The starting design was an 84-residue helical minibinder, modelled against a structural protein from Fremauxvirus with its second and fifth helices forming most of the interface. All structures and outcomes described here came from computational prediction, and none was confirmed by experiment.

Target sequence: MAEDTTKILDEVKSGIGFSSTISENDVSFDGDLIPIIDGCLGELYQKGVGTPYPNRLMKNKRLTWDTFFGSDETHDRSDAILYVITKTKILFDPPLPATMNAMIEASREALWRAGVEFDIL

Starting binder sequence: SERRRRIREIIRRRIRSGESTFSDIARELERAAEEENFSSEDLEDAFDDDEFDELEEYVSERFLGKLRRYLRVLARHRREADDD

Computed backbone of the complex, before any changes:
């Protein structure tokens, strides 16, 4: 299978989707996004998903999913990636109160499902 | 100018209503810039520090900072499109 060389930062920018004018090359919000994403990667690691520090954006802004997951191709990454995108969106672009609880629950469910997925041998 | 007043009206109305997220406002500005052909100068100059003072009652300084940065990104994007 082809390795996933997609940069984590680029996919999160695309996934939170607050403007079509923000391209992969725009760095204006990187200072806001990197700490949030690194927190998410740390939470994933605590659940048994991915690799430990220093595979974090603070050390390598161009970190890819494949490097974070350690080239693990035996597990479905989709819930882990959904968690990172959803949690980052909540913290960077908070939803209105009416939507907040639903998004928080979706984020928690994705994290839990990712932990279950990566626990499968 | 009229376009700068229009940009400020969009921002002020959406923030005061409390019914818009940062991304809601960003999308409306992007659409308005295309439909009403806002210049990069209009976007860069619309959101002076003095224009923000009243809005701090409704949203955080961090929110306003993100919005100001977004306007600069949108302005640059329109300037680069004009250069092509």
């Amino acid at each position: 299978m082809a390795e996933d060389t997609t940069k984590i930062l680029d996919e999160v920018k695309s996934g939170i989707g607050f403007s079509s004018t923000i391209s992969e090359n725009d760095v204006s919000f990187d200072g806001d996004l990197i700490p949030i994403i690194d927190g998410c990667l740390g939470e994933l690691y605590q659940k048994g998903v991915g690799t430990p520090y220093p595979n974090r954006l603070m050390k390598n802004k161009r970190l890819t999913w494949d490097t974070f997951f350690g080239s693990d191709e035996t597990h479905d990454r989709s819930d882990a990636i959904l968690y990172v995108i959803t949690k980052t969106k909540i913290l960077f672009d908070p939803p209105l109160p009416a939507t907040m609880n639903a998004m928080i629950e979706a984020s928690r469910e994705a994290l839990w499902r990712a932990g279950v997925e990566f626990d499968i041998l | 100018s009229e376009r700068r007043r229009r940009i400020r009206e969009i921002i002020r109305r959406r923030i005061r209503s409390g019914e818009s997220t940062f991304s809601d406002i960003a999308r409306e500005l992007e659409r308005a810039a295309e439909e009403e052909n806002f210049s990069s100068e209009d976007l860069e100059d619309a959101f002076d520090d003095d224009e923000f003072d009243e809005l701090e009652e409704y949203v955080s300084e961090r929110f306003l900072g993100k919005l100001r940065r977004y306007l600069r990104v949108l302005a640059r994007h329109r300037r680069e499109a004009d250069d092509d």

Helix 2 of the binder lay against the target's F18, F92 and D93 and hydrogen-bonded to the stretch from G17 to T21. Just before that helix, the binder's own T21 rested on target P95 and L96. Helix 5 covered target F29 and F92 and formed salt bridges to target D26 and D32. Each round mutated the working design, meaning the best one so far, and was judged against it.

Round 1 combined S20P in the loop before helix 2, S23R in helix 2 and V73P in helix 5, and was predicted to be very harmful. Binder S20 had only grazed target L96, but S23 had packed on target F18 and hydrogen-bonded to D93, while V73 had touched target I22 and D26. The mutant could not be placed on the target with confidence. Arginine may be too long for the serine's spot, and proline tends to break a helix, but the blame could not be divided.

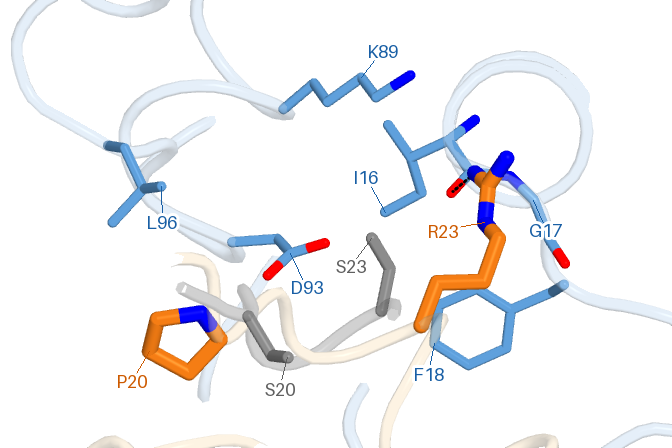
S23R and S20P near target F18, D93 and L96, with old side chains in gray, new ones in orange and target residues in blue. Each close-up shows one of several predicted models, with close polar atoms joined by dashes; the discussion ignores those that don't recur across predictions.

Round 2 made a single mutation in helix 5, L74F, and it was predicted to be severely harmful. The leucine had made only marginal contact with target T21, yet with phenylalanine there was no reliable binding pose. So light a contact does not explain the result, though the ring may have crowded the target or disturbed the binder's own packing.

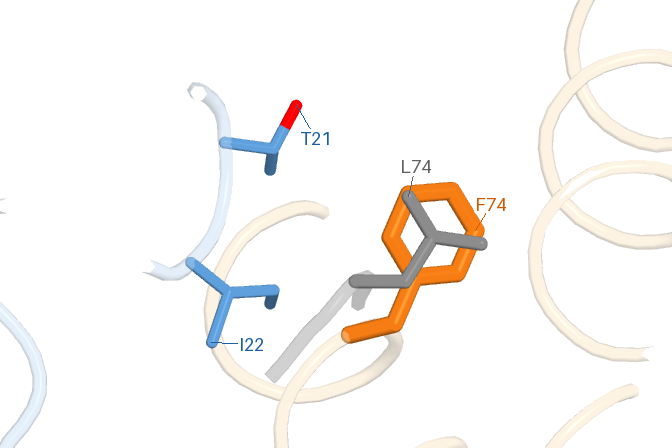
L74F beside target T21 and I22.

In round 3, F22L in helix 2 came with K66L and Y70F in helix 5, a set predicted to be helpful. Binder L22 kept the packing on target F18 and the backbone hydrogen bond to D93, but gave up side-chain packing on F92 and D93. L66 still lay on target F29 and F92, without the lysine's hydrogen bond to the F92 backbone. F70 stayed against target S19, minus the tyrosine's hydrogen bond.

Meanwhile, binder R62 gained hydrogen bonds to the backbone of target L91 and F92. Leucine plausibly suits two aromatic neighbours better than lysine does, with R62 taking over the polar role, although no mutation was tested alone. All three entered the working design.

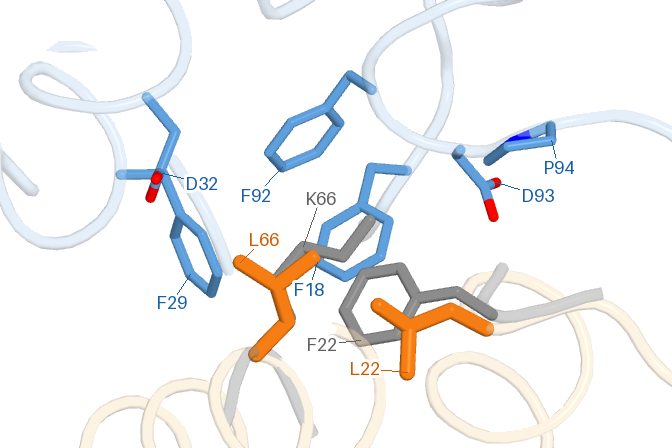
K66L and F22L among target F18, F29, F92 and D93.

Round 4 tried E30K in helix 2 with L66F and R69Q in helix 5, and the prediction was that they were highly harmful. Binder E30 had hydrogen-bonded to target S19, S20 and T21, and L66 had covered F29 and F92. R69 had packed on target S28 and F29, bonded to the S28 backbone and paired with D32. No convincing complex remained. Lysine cannot accept hydrogen bonds as glutamate does, and glutamine cannot form a salt bridge, so two polar anchors were probably weakened together.

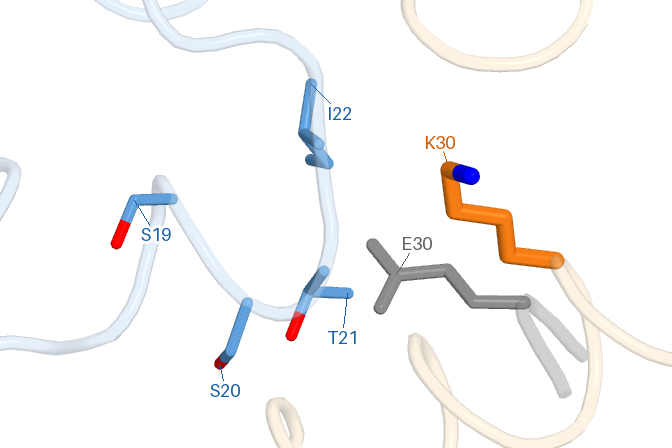
E30K next to target S19, S20, T21 and I22.

For round 5, S23H in helix 2 joined F70L and V73R in helix 5. This combination was predicted to be strongly harmful. The original residues had touched target F18 and D93 (S23), S19 (F70) and D26 (V73), and the mutant's position on the target was uncertain. As in round 1, a larger residue had replaced S23, which may mean that space there is tight, but V73 also changed both times.

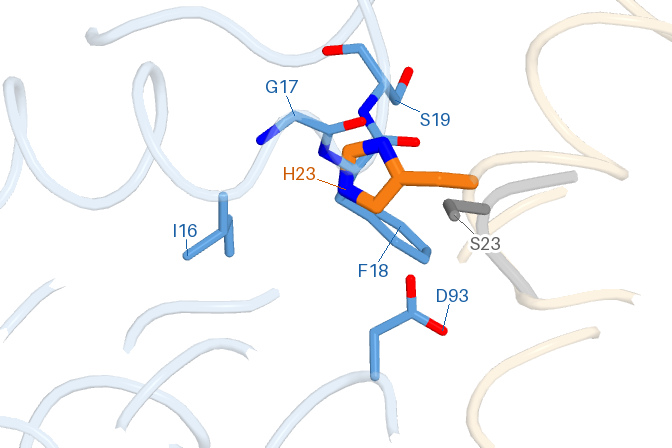
S23H, overlaid on the earlier design's pose, near target G17, F18 and D93.

Round 6 paired R27Q in helix 2 with L74Y in helix 5 and was predicted to be very harmful. Binder R27 had donated a hydrogen bond to the backbone of target G17, and L74 had brushed target T21. The pair left no dependable pose. Glutamine can also donate such a bond, so suspicion fell more on the tyrosine, since an aromatic ring at 74 had been enough to lose the pose in round 2.

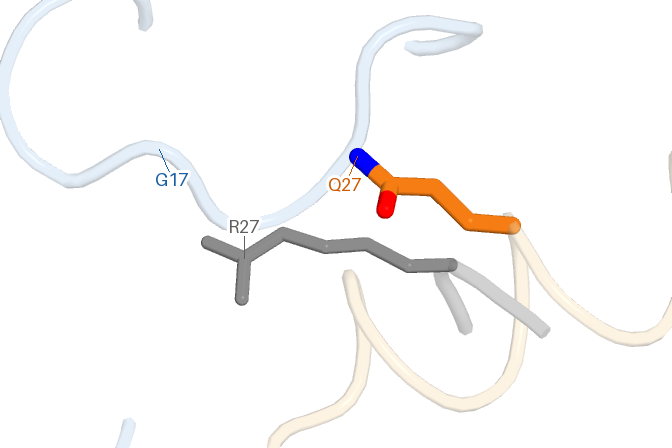
R27Q, overlaid on the earlier design's pose, beside target G17.

T21M in the binder's loop and R62H in helix 5 made up round 7, and together they were predicted to be severely harmful. The threonine had sat on target P95 and L96, while the arginine had packed on F92 and bonded to the L91 and F92 backbone. The model no longer settled on a binding mode. Histidine may be too short to reach those carbonyls, though the longer methionine could also have contributed.

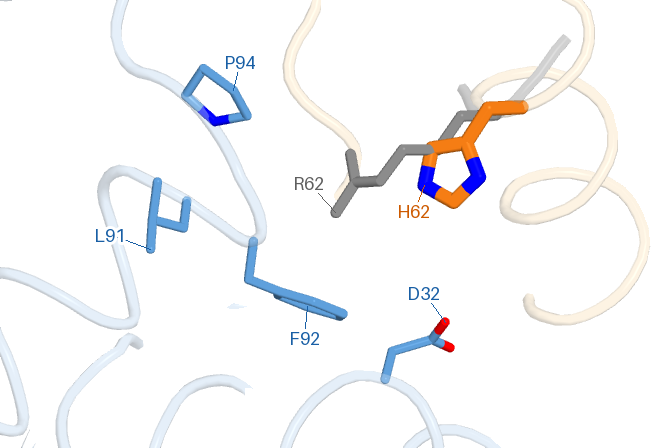
R62H, overlaid on the earlier design's pose, near target L91, F92 and P94.

Round 8 tested R76S alone, in helix 5, and it was predicted to be harmful, though less drastically. The arginine's salt bridge to target D26 disappeared, and the serine found no lasting contact. Binder E30 also lost its hydrogen bonds to target S20. A short, neutral side chain cannot replace that charge pair, and its loss seems to have loosened the neighbouring interface too.

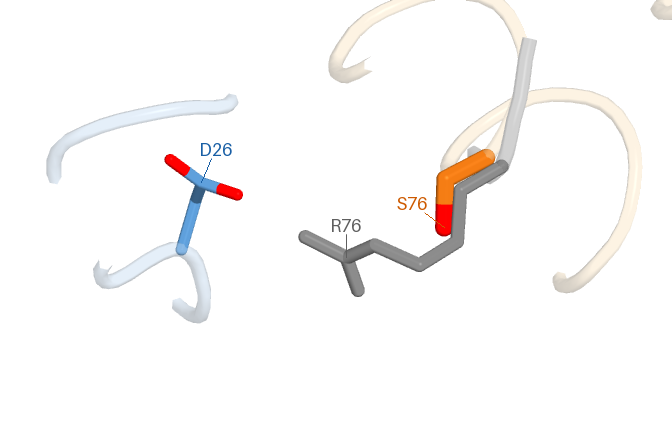
R76S opposite target D26.

Round 9 brought back R27Q in helix 2, now with R69K in helix 5, and this pairing was predicted to be helpful. Binder Q27 hydrogen-bonded to the backbone of both target G17 and F18, where arginine had reached only G17. K69 preserved the packing on target S28 and F29, the bond to the S28 backbone and the salt bridge to D32. Binder L66 picked up contact with target D32, while V73 lost contact with D26.

An amide can both donate and accept hydrogen bonds, which may suit the exposed backbone of this target loop, but the gain belonged to the pair. The result also supported L74Y as the main problem in round 6. Both mutations were carried forward.

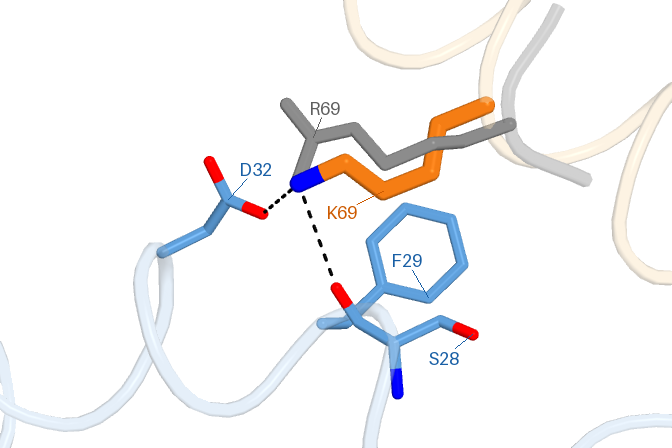
R69K with target S28, F29 and D32.

The mutations in round 10 were S23I in helix 2 and L66F in helix 5, predicted to be highly harmful. Binder S23 had been bonded to target D93 and packed on F18, and L66 had nestled among F29, D32 and F92. The mutant lacked a credible pose. Isoleucine has no hydroxyl to offer D93, and phenylalanine may have overfilled the leucine's space, so either could have been responsible.

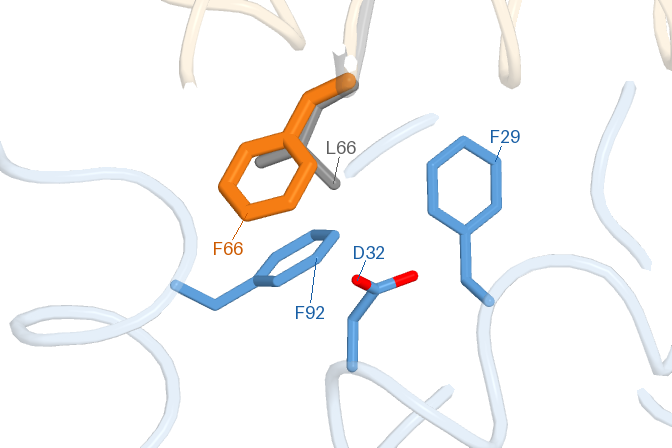
L66F, overlaid on the earlier design's pose, among target F29, D32 and F92.

Round 11 put L22K in helix 2 and R62M in helix 5, which the prediction marked as strongly harmful. Binder L22 had packed on target F18 and made a backbone bond to D93, and R62 had held the backbone of L91 and F92. Afterwards the binder could not be docked reliably. The likely costs were a charge placed against a hydrophobic ring and a methionine unable to donate the arginine's hydrogen bonds.

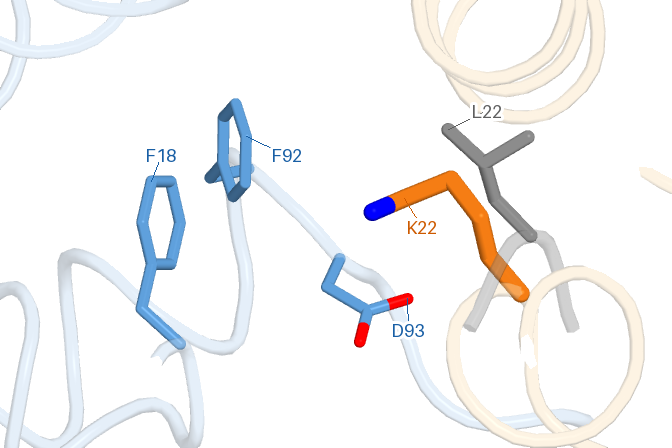
L22K near target F18, F92 and D93.

In round 12, the binder's loop took T21Y while helix 5 took L66V and L74Y. The trio was predicted to be very harmful. Those positions had contacted target P95 and L96, the patch of F29, D32 and F92, and, faintly, T21. No trustworthy pose emerged. With an aromatic residue again at 74, the round said little about the other two mutations.

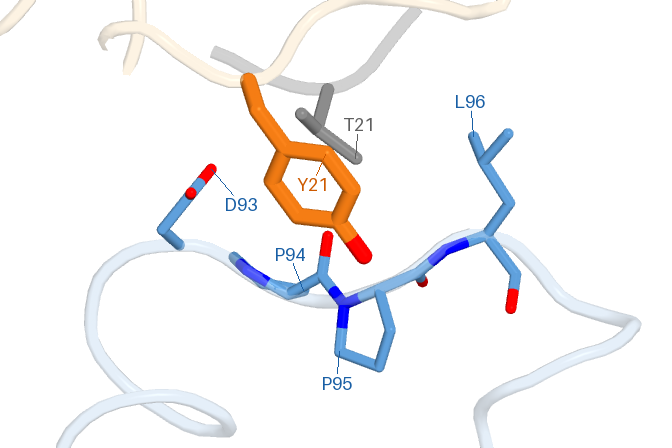
T21Y, overlaid on the earlier design's pose, beside target P94, P95 and L96.

Round 13 changed only A26V, in helix 2, and was predicted to be helpful. The alanine had touched target F18, and the valine reached both F18 and S19. Elsewhere, binder H77 gained a hydrogen bond to target D26, and E30 stopped packing on target T21. The slightly larger hydrophobic side chain probably filled spare room against the target loop. V26 joined the working design.

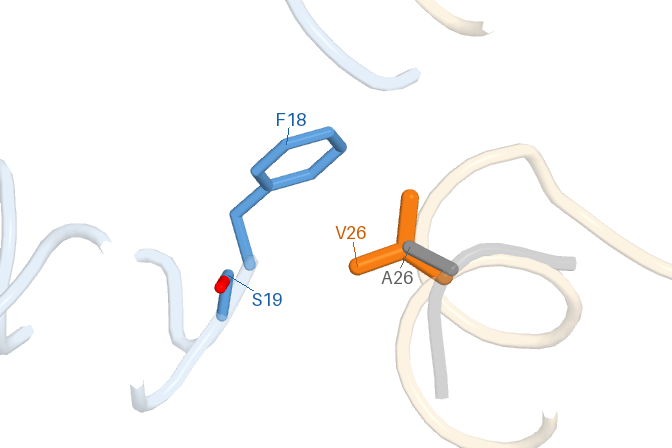
A26V against target F18 and S19.

Round 14 placed R62T, L66I and K69F along helix 5, and they were predicted to be severely harmful. Binder R62 had bonded to the backbone of target L91 and F92, L66 had covered F29 and F92, and K69 had engaged S28, F29 and D32. The modelled complex lost any well-defined arrangement. Threonine lacks arginine's reach and phenylalanine cannot pair with aspartate, so the polar contacts on both sides of position 66 were probably removed at once.

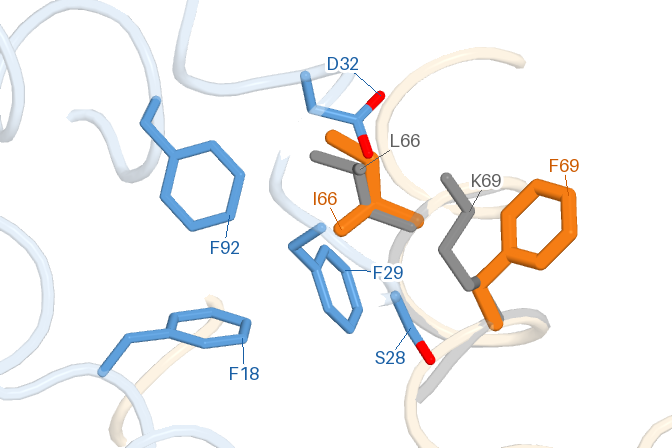
K69F and L66I, overlaid on the earlier design's pose, near target S28, F29, D32 and F92.

With R62I and L66H, both in helix 5, round 15 was predicted to be harmful, though not severely. Binder I62 made no persistent contact in place of the arginine's bonds to target L91 and F92. H66 still packed on target F29 and F92, and V73 regained contact with D26. The lost hydrogen bonds are the most visible explanation, although histidine's polarity may have added to the cost. A pose could evidently survive without R62, so its removal need not fully explain rounds 7, 11 and 14.

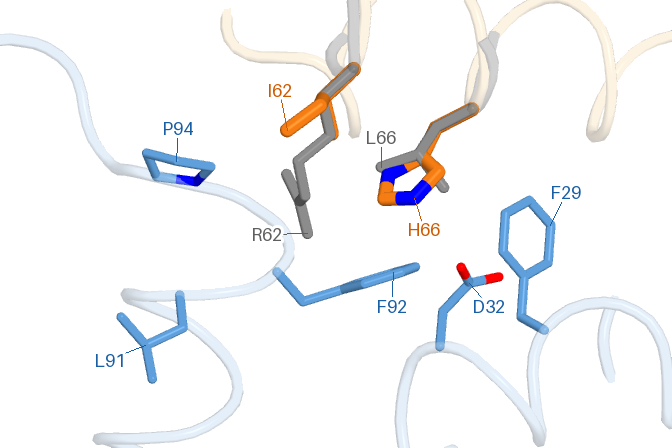
L66H and R62I near target F29, L91 and F92.

Round 16 combined Q27E in helix 2 with F70L and L74M in helix 5, and was predicted to be highly harmful. Binder Q27 had bonded to the backbone of target G17 and F18. F70 had by then only skimmed target S19, T21 and F29, and L74 had just reached T21. The mutant could not be positioned with confidence. Glutamate cannot donate to a backbone carbonyl as arginine and glutamine can, but the other two mutations could not be cleared.

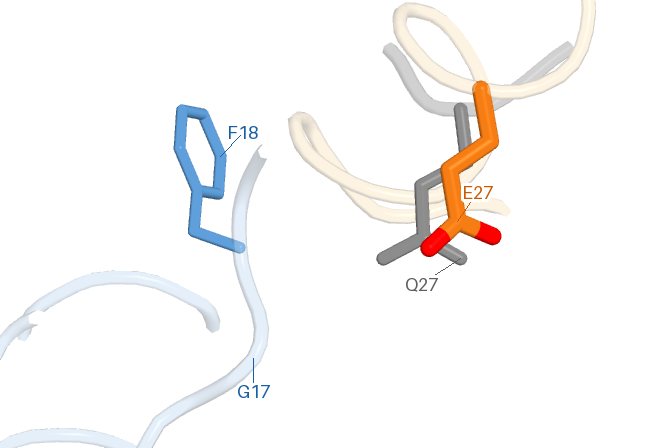
Q27E, overlaid on the earlier design's pose, beside target G17 and F18.

The best design overall was the one from round 13, carrying F22L, A26V, R27Q, K66L, R69K and Y70F. It was predicted to be far better than the start, with a confidently modelled interface.

Final binder sequence: SERRRRIREIIRRRIRSGESTLSDIVQELERAAEEENFSSEDLEDAFDDDEFDELEEYVSERFLGLLRKFLRVLARHRREADDD

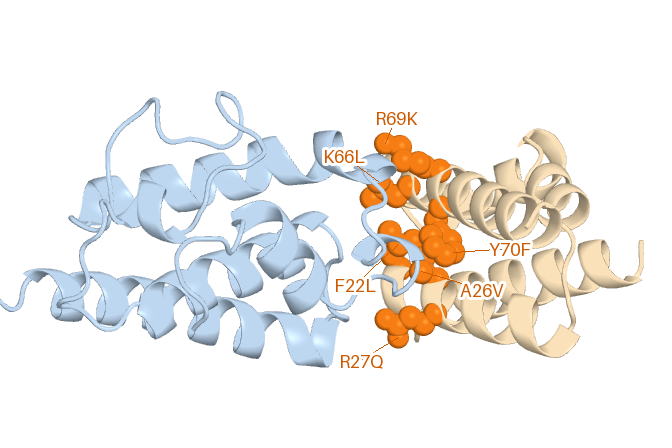
The final complex, with the target in pale blue, the binder in pale orange and side chains that differ from the start as orange spheres.

For this target, the predictions favored moderately sized hydrophobic residues on its exposed phenylalanines: binder L22 and V26 against F18, and L66 against F29 and F92. Around them, they favored polar side chains matched to specific partners. These were binder S23 for target D93, Q27 for the G17 and F18 backbone, E30 for S19 through T21, and R62 for the L91 and F92 backbone. Positive charges at binder positions 69 and 76 met target D32 and D26, with binder H77 also bonding to D26, and binder T21 rested on P95 and L96.

The predictions most directly argued against phenylalanine at binder position 74 and against trading R76 for serine. They also disfavored enlarging T21 or S23, putting lysine at 22 or 30, making 27 acidic, replacing R62, L66 or F70, and removing the charge at 69. Those latter cautions are less certain, because each came from mutations made in combination.